Scientist: The target is a translational machinery protein from Hyphomicrobiales, possibly just one domain of it: MQTQHAVAWLDHREAKVFFFDREQTEGVRLATALTHHQTHNKAGTIDGKRAQENQAFYNDIVGALQPAKEWLIVGPGSAKEELVKHIRSHHPRLEERIVGVEPADHPTEPQIVAHARKFFRAADRMLP

The starting binder is a nanobody, numbered sequentially along its chain: EVQLVESGGGLVQAGGSLRLSCVASGITLSNRVLAWYRQPPGNERDWVATIIEGLTFYADSVKGRFTVSRDNAKNTLYLQMNSLEPEDTATYYCWDIRDHIWGQGTLVTVSS

The two are predicted to dock like this:
């Protein structure tokens, strides 16, 4: 499959990445390894190990998005902004592929795909 | 120790075929996003192909000519390259983004 567009929905625990062409949608699901770590530490709970594991999770998402030329990133809370910051810092040549960053509470997978298709159709109408 | 080792490169005439292999040790390739990149002489590394679970993706320049696959039992990523063109001349790398692991690369030279 070769694709122009992808959408990633993520929070701090998981991501869902969908790829589309005109007729097909394919998806992959990614998860952080943090579910096996204790997170009850004091003010230093965001330490080097947790930051390294967050980078691995964000790297997985970037790797999954890499085949697509235009990316929509959605999700609740700050994880989407953290992913954008990660891309800017570690994959700066890919930042230009991000064409939208939007809040999305906990949508179903069909809702994510339907929204992304609507988003990309609107963006395409602004081009000749 | 974690290593990715590419092999299968060489000199080939235009129109020919090569199969590249990337053997992993110290990590398991299953359930990872894996990619092939290539670096033409004097240029930056370019994305070639990605495999995610059972899905495969290709750069426009190689679509229909290259096929990426994975053999989890052998912990090996493959790139089958057919109908090679001089523009395919590059050092080819396999890449595991999760752990920031690149192989040493294997040189492919396509002569006219």
């Amino acid at each position: 499959m070769q694709t122009q567009h992808a959408v990633a929905w993520l929070d701090h625990r998981e991501a869902k990445v969908f790829f589309f062409d005109r007729e097909q949608t394919e998806g992959v699901r990614l998860a952080t390894a943090l579910t096996h770590h204790q997170t009850h530490n004091k003010a230093g709970t965001i330490d080097g190990k947790r930051a390294q594991e967050n980078q691995a999770f964000y790297n997985d998402i970037v790797g999954a998005l890499q085949p697509a030329k235009e990316w929509l990133i959605v999700g609740p809370g700050s994880a989407k902004e953290e992913l954008v910051k990660h891309i800017r810092s570690h994959h700066p040549r890919l930042e230009e592929r991000i064409v939208g960053v939007e809040p999305a509470d906990h949508p179903t997978e069909p809702q994510i795909v339907a929204h992304a298709r609507k988003f990309f159709r609107a963006a395409d109408r602004m081009l000749p | 120790e974690v290593q990715l080792v590419e092999s299968g490169g060489g000199l080939v005439q235009a129109g020919g075929s090569l199969r590249l292999s990337c053997v992993a040790s110290g990590i398991t390739l299953s359930n990872r996003v894996l990619a092939w990149y290539r670096q033409p002489p004097g240029n930056e590394r370019d994305w070639v192909a990605t495999i995610i679970e059972g899905l495969t993706f290709y750069a426009d320049s190689v679509k229909g000519r290259f096929t990426v696959s994975r053999d989890n039992a052998k912990n090996t990523l493959y790139l089958q390259m057919n109908s090679l063109e001089p523009e395919d001349t590059a050092t080819y790398y396999c890449w595991d983004i999760r752990d920031h692991i690149w192989g040493q690369g294997t040189l492919v030279t396509v002569s006219s």

How does it sit?

Colleague: Every structure and binding outcome here comes from a prediction model, and none is measured. The binder's CDR2 lies over target Phe19, Glu26, Val28 and Pro67 and reaches the N-terminus. Val33 in CDR1 rests on Gly63 of a target helix, while Ile97 and Arg98 in CDR3 meet that helix around Asn59 and Asp60. The framework joins in, with binder Tyr37 hydrogen-bonding to target Gln66 and binder Glu44 pairing with target Arg93.

Scientist: With that as the baseline, what does R98L do?

Colleague: Predicted affinity falls sharply. Binder Arg98 lies against target Asp60 and forms a salt bridge with it. Leucine cannot pair with a carboxylate, which probably explains the loss, though the variant has no reliable pose to inspect.

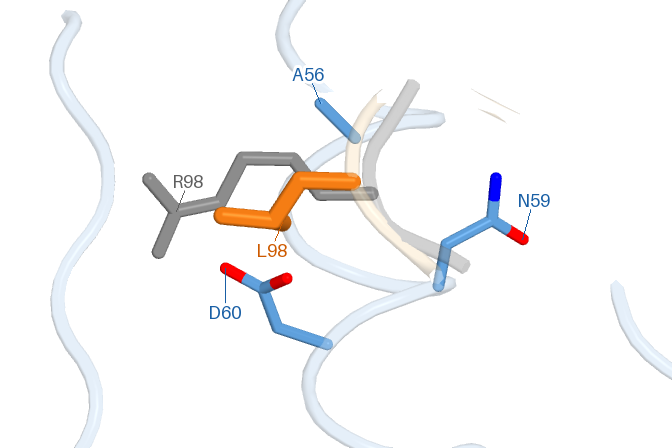
R98L laid onto the baseline pose near target Ala56, Asn59 and Asp60, with the old side chain gray, the new one orange and target residues blue. The close-ups each come from a single predicted structure, whose polar contacts are dashed; only those that persist from model to model count as bonds in the text.

Scientist: And next door, I97G?

Colleague: It ranks about level, so the baseline stays. Ile97 packs against target Asn59, Val62, Gly63 and His91, and its backbone hydrogen-bonds to Asn59. Glycine only grazes target Asn59 and Asp60, with small contact shifts elsewhere. Apparently all that isoleucine packing brings little net benefit.

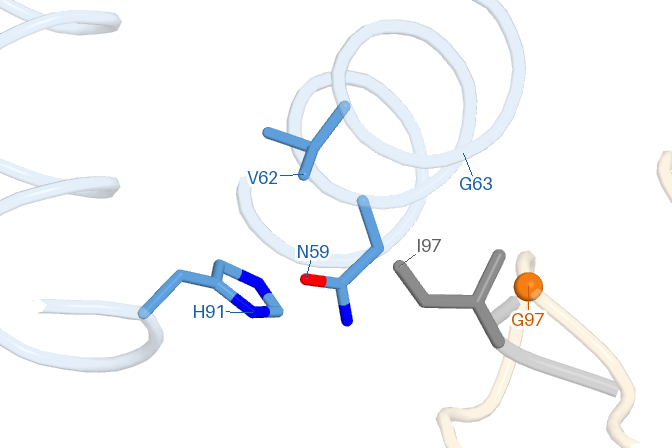
I97G with target Asn59, Val62, Gly63 and His91.

Scientist: What about L55Y/T56M/F57E in CDR2?

Colleague: That variant is predicted to bind worse. In the baseline, Leu55 rests on target Glu26, Thr56 makes a backbone hydrogen bond with Met1, and Phe57 covers Met1, Thr3, Phe19 and Pro67. A charged glutamate on that largely nonpolar patch could be costly, but no dependable pose emerges and the substitutions can't be separated.

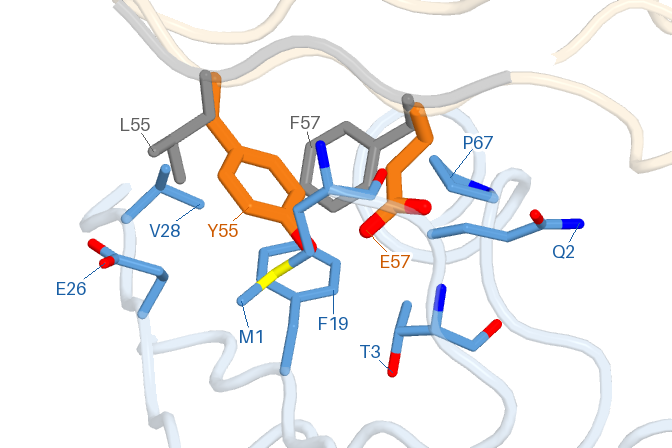
F57E and L55Y laid onto the baseline pose near target Met1, Phe19, Glu26, Val28 and Pro67.

Scientist: Suppose the only substitution is F57M.

Colleague: The calculation favors it, and it becomes the baseline. Met57 keeps target Phe19 and Pro67 while letting go of Met1 and Thr3. Binder Leu55 now reaches target Val28, and binder Trp95 takes over from Trp47 against target Gln66. A flexible hydrophobic chain may fit this patch more easily than a rigid ring, letting its neighbors settle.

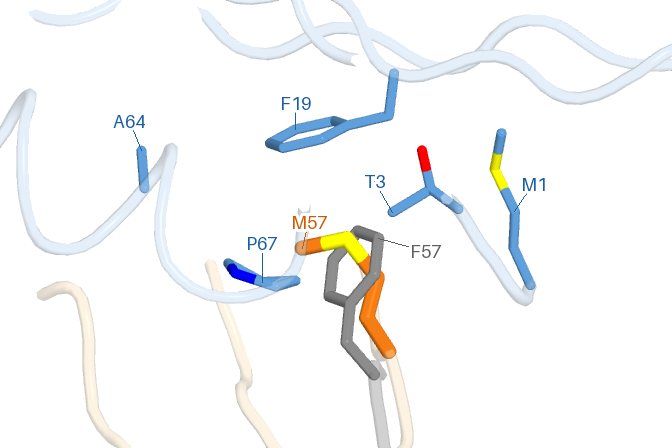
F57M with target Met1, Thr3, Phe19, Ala64 and Pro67.

Scientist: From there, how does T50V/M57P/W95Y fare?

Colleague: It is a large predicted loss, with no trustworthy pose. Thr50 and Met57 both lean on target Pro67, and Trp95 on target Gln66, so the whole set disturbs one stretch. Proline constrains the backbone and lacks methionine's reach, and tyrosine offers a smaller ring, but neither can be singled out.

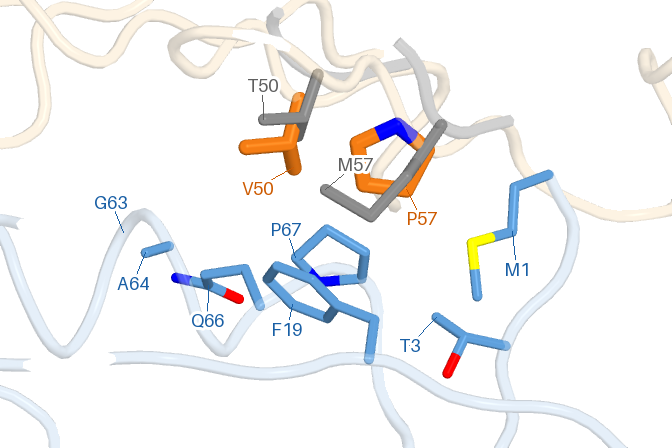
M57P and T50V laid onto the baseline pose near target Phe19, Gln66 and Pro67.

Scientist: And T50A/I97V/R98N?

Colleague: It ranks far lower, and its placement is uncertain. The substitutions shorten side chains that meet target Pro67, the helix around Asn59, and Asp60, respectively. Given R98L, I suspect the missing salt bridge, although this combination doesn't isolate it.

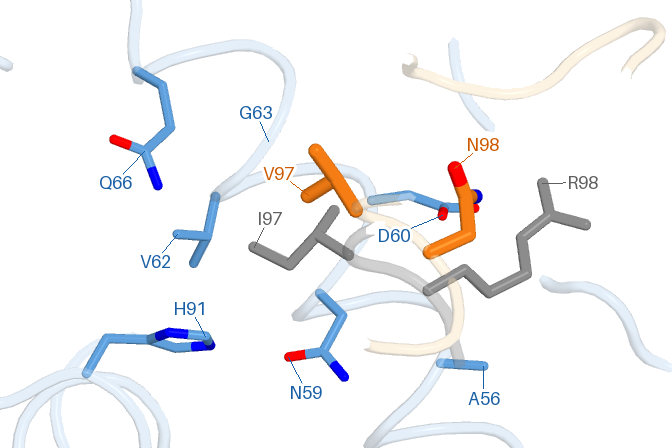
I97V and R98N laid onto the baseline pose near target Asn59, Asp60, Gly63 and His91.

Scientist: What happens with M57W?

Colleague: The calculation strongly disfavors it. Met57 fits against target Phe19 and Pro67, whereas tryptophan yields no convincing pose. Since phenylalanine is accommodated and methionine ranks higher, the double ring is probably too bulky. Being hydrophobic isn't enough here.

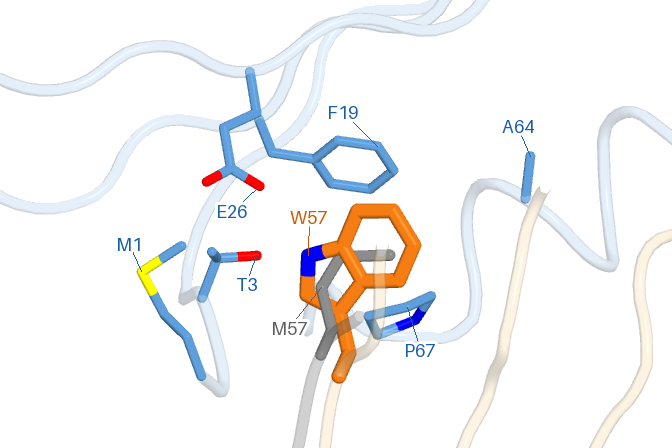
M57W with target Met1, Phe19, Glu26 and Pro67.

Scientist: How about R98N alone?

Colleague: It is predicted to bind much worse, again without a settled pose. In this baseline Arg98 lies along target Ala56 and pairs with target Asp60. Asparagine is polar, but short and neutral. With leucine also disfavored, the likely requirement is positive charge with enough reach.

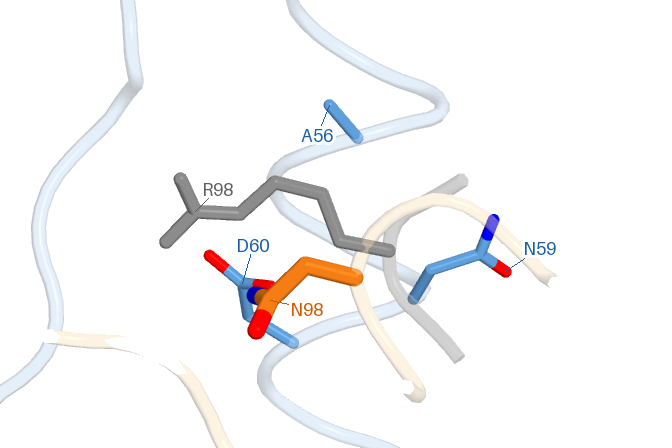
R98N laid onto the baseline pose near target Ala56, Asn59 and Asp60.

Scientist: Over in CDR1, what does V33N do?

Colleague: Predicted affinity drops steeply. Val33 sits on target Gly63, where the lack of a side chain lets a nonpolar group come close to the helix. Asparagine might bury an amide there without hydrogen-bond partners, though there is no firm pose to check that against.

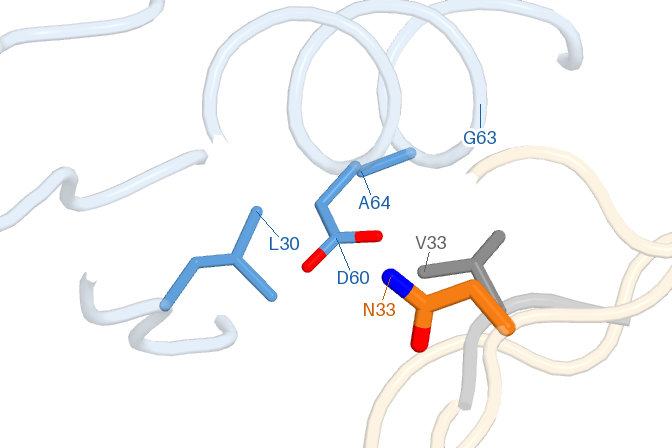
V33N laid onto the baseline pose near target Leu30, Asp60, Gly63 and Ala64.

Scientist: And R32Y/T56I/M57F?

Colleague: That ranks far lower, with no clear placement. Neither Arg32 nor Thr56 holds a steady target contact in this baseline. Restoring phenylalanine on target Phe19 and Pro67 undoes an earlier gain, but the contacts don't explain a loss this large.

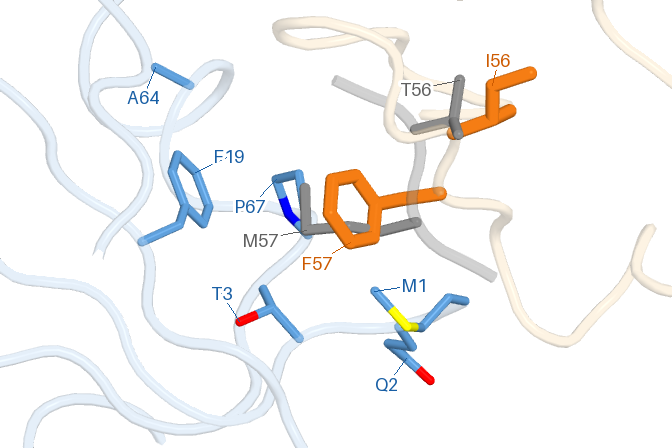
M57F and T56I with target Met1, Gln2, Phe19 and Pro67.

Scientist: What does I97A give?

Colleague: A large predicted gain, and it joins Met57 in the baseline. Alanine gives up isoleucine's packing and backbone hydrogen bond, only brushing target Asn59 and Gly63. Meanwhile binder Trp95 gains target Gly63, and binder His100 trades a hydrogen bond to target Asn59 for packing on His91. Removing bulk may let CDR3 seat better on the helix. Glycine gives no such gain, perhaps because it loosens the loop, though that variant also has Phe57.

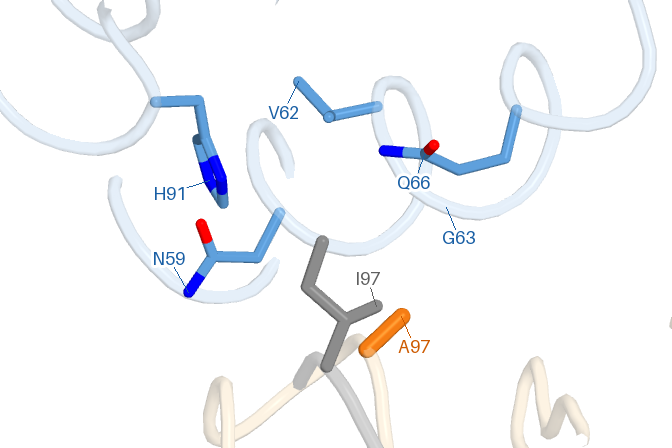
I97A with target Asn59, Val62, Gly63, Gln66 and His91.

Scientist: Then what about H100S?

Colleague: Predicted affinity hardly moves, and the baseline keeps histidine. Serine loses the packing on target His91 and just skims Asn59, which suggests that the ring's contact matters little.

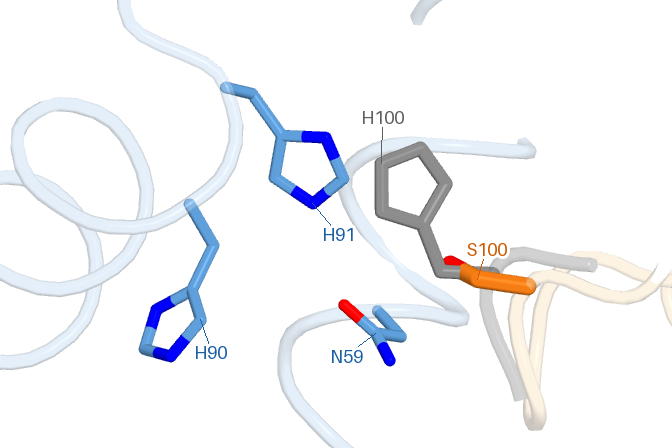
H100S with target Asn59, His90 and His91.

Scientist: And E53Q/D99L/H100D?

Colleague: It is predicted to bind better, and the whole set is carried forward. Glu53 has no steady contact by now, whereas Gln53 hydrogen-bonds to the backbone of target Arg29. Unlike glutamate, glutamine can donate a hydrogen bond, which suits an exposed strand. Leu99 grazes target Asn59, where Asp99 has no lasting contact, and Asp100 swaps packing on His91 for light touches on Asn59 and His91. The new hydrogen bond is a plausible contributor, but the credit belongs to the combination.

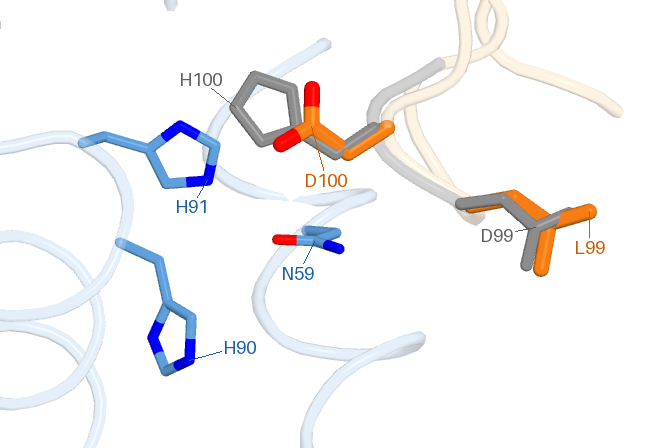
H100D and D99L with target Asn59, His90 and His91.

Scientist: Back in CDR2, what does Y58I do?

Colleague: It ranks about the same and isn't kept. Tyrosine and isoleucine both just brush target Met1 and Gln2, so the ring seems to add little at this edge.

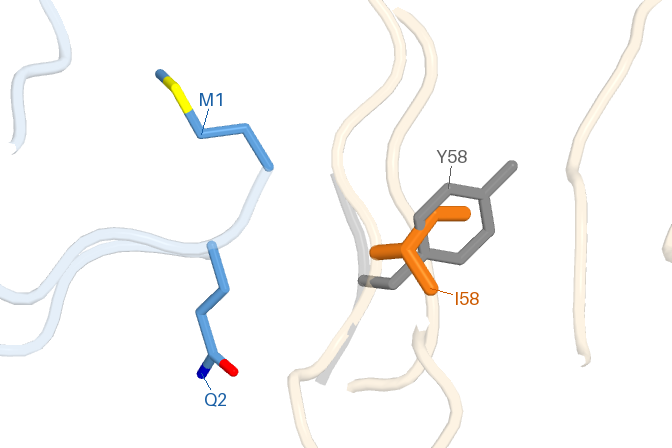
Y58I with target Met1 and Gln2.

Scientist: How does T56K compare?

Colleague: There is no clear predicted gain or loss, so threonine stays. Its faint contact with target Met1 disappears, as does binder Trp47's packing on target Gln2. Lysine finds no steady partner for its charge.

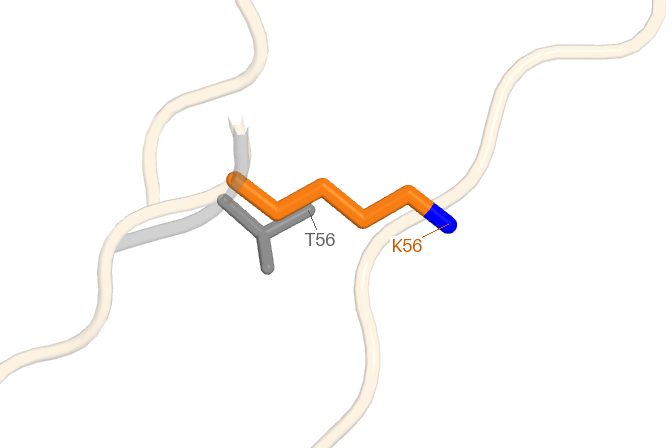
T56K, with no target residue close enough to be drawn.

Scientist: And T56V?

Colleague: The calculation is indifferent here too, leaving the baseline as it is. Valine has nearly threonine's shape and skims target Met1 in the same way, so the hydroxyl appears dispensable.

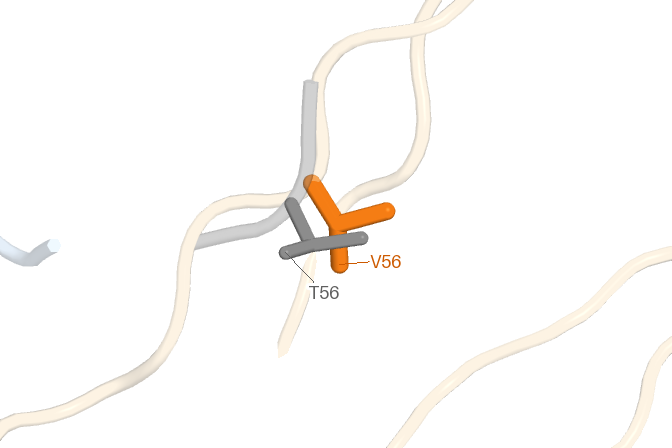
T56V, with no target residue near enough to show.

Scientist: What about T50V by itself?

Colleague: Predicted affinity is essentially unchanged, and Thr50 remains. Replacing the hydroxyl with a methyl turns a light touch on target Pro67 into real packing, yet that brings no evident benefit. It also hints that the loss with T50V/M57P/W95Y comes from the other substitutions, though the baseline differs.

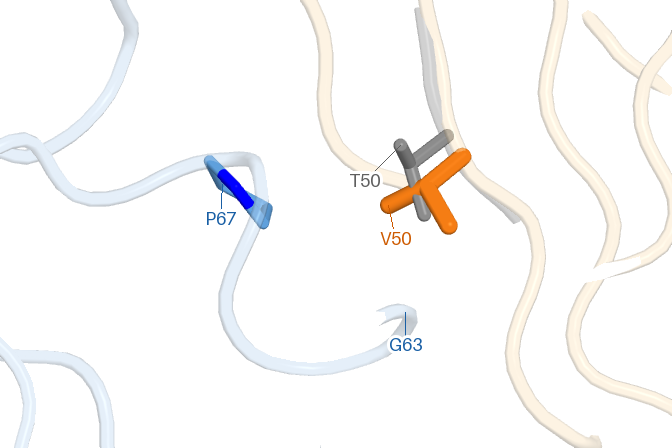
T50V with target Gly63 and Pro67.

Scientist: And V33A/T50V/D100E?

Colleague: It ranks lower and is set aside. Ala33 still rests on target Gly63, Val50 packs on Pro67, and Glu100 reaches further than aspartate, packing against and hydrogen-bonding to Asn59 and His91. These richer contacts don't explain the loss. As T50V alone is neutral, thinner cover over Gly63 or crowding at binder position 100 may be responsible, but neither is isolated.

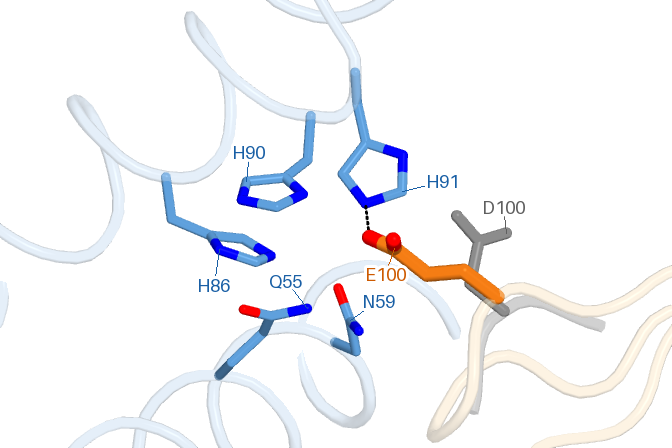
D100E with target Gln55, Asn59, His86, His90 and His91.

Scientist: Which design comes out best overall?

Colleague: The one with E53Q/F57M/I97A/D99L/H100D, which is predicted to bind far better than the start and has a confidently modelled interface.

Its sequence is: EVQLVESGGGLVQAGGSLRLSCVASGITLSNRVLAWYRQPPGNERDWVATIIQGLTMYADSVKGRFTVSRDNAKNTLYLQMNSLEPEDTATYYCWDARLDIWGQGTLVTVSS

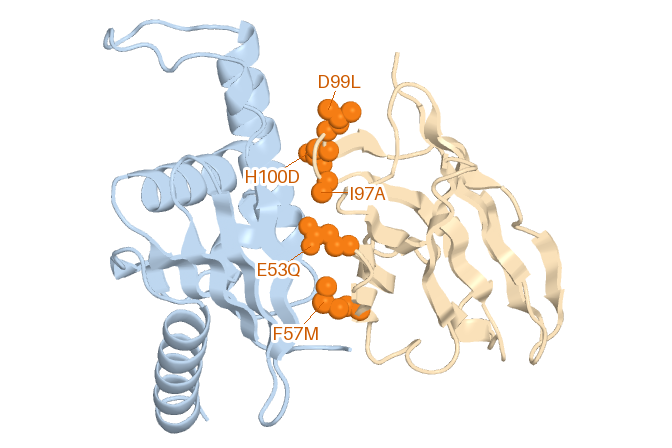
The whole final complex, with the target pale blue, the binder pale orange and side chains that differ from the start as orange spheres.

Scientist: So what does this target want from a binder?

Colleague: The predictions favor a long, positive side chain at binder position 98, where arginine pairs with target Asp60, lies on Ala56 and hydrogen-bonds through its backbone to Asn59. Beside it they favor a small alanine at 97, with Val33 and Trp95 covering target Gly63 and Trp95 also meeting Gln66.

On the neighboring nonpolar patch, they favor flexible methionine at binder position 57 against target Met1, Phe19 and Pro67. Binder Leu55 and Ile52 extend that packing over target Val28, and Trp47 rests on target Gln2 and Pro67. Gln53, reaching the backbone of target Arg29, is favored as a set with Leu99 and Asp100. Binder positions 50, 56, 58 and 100 tolerate the single substitutions tried.

The predictions argue against a neutral residue at 98, asparagine at 33 and tryptophan at 57. They also warn against adding contacts for their own sake, since the largest single gain comes from trimming a side chain.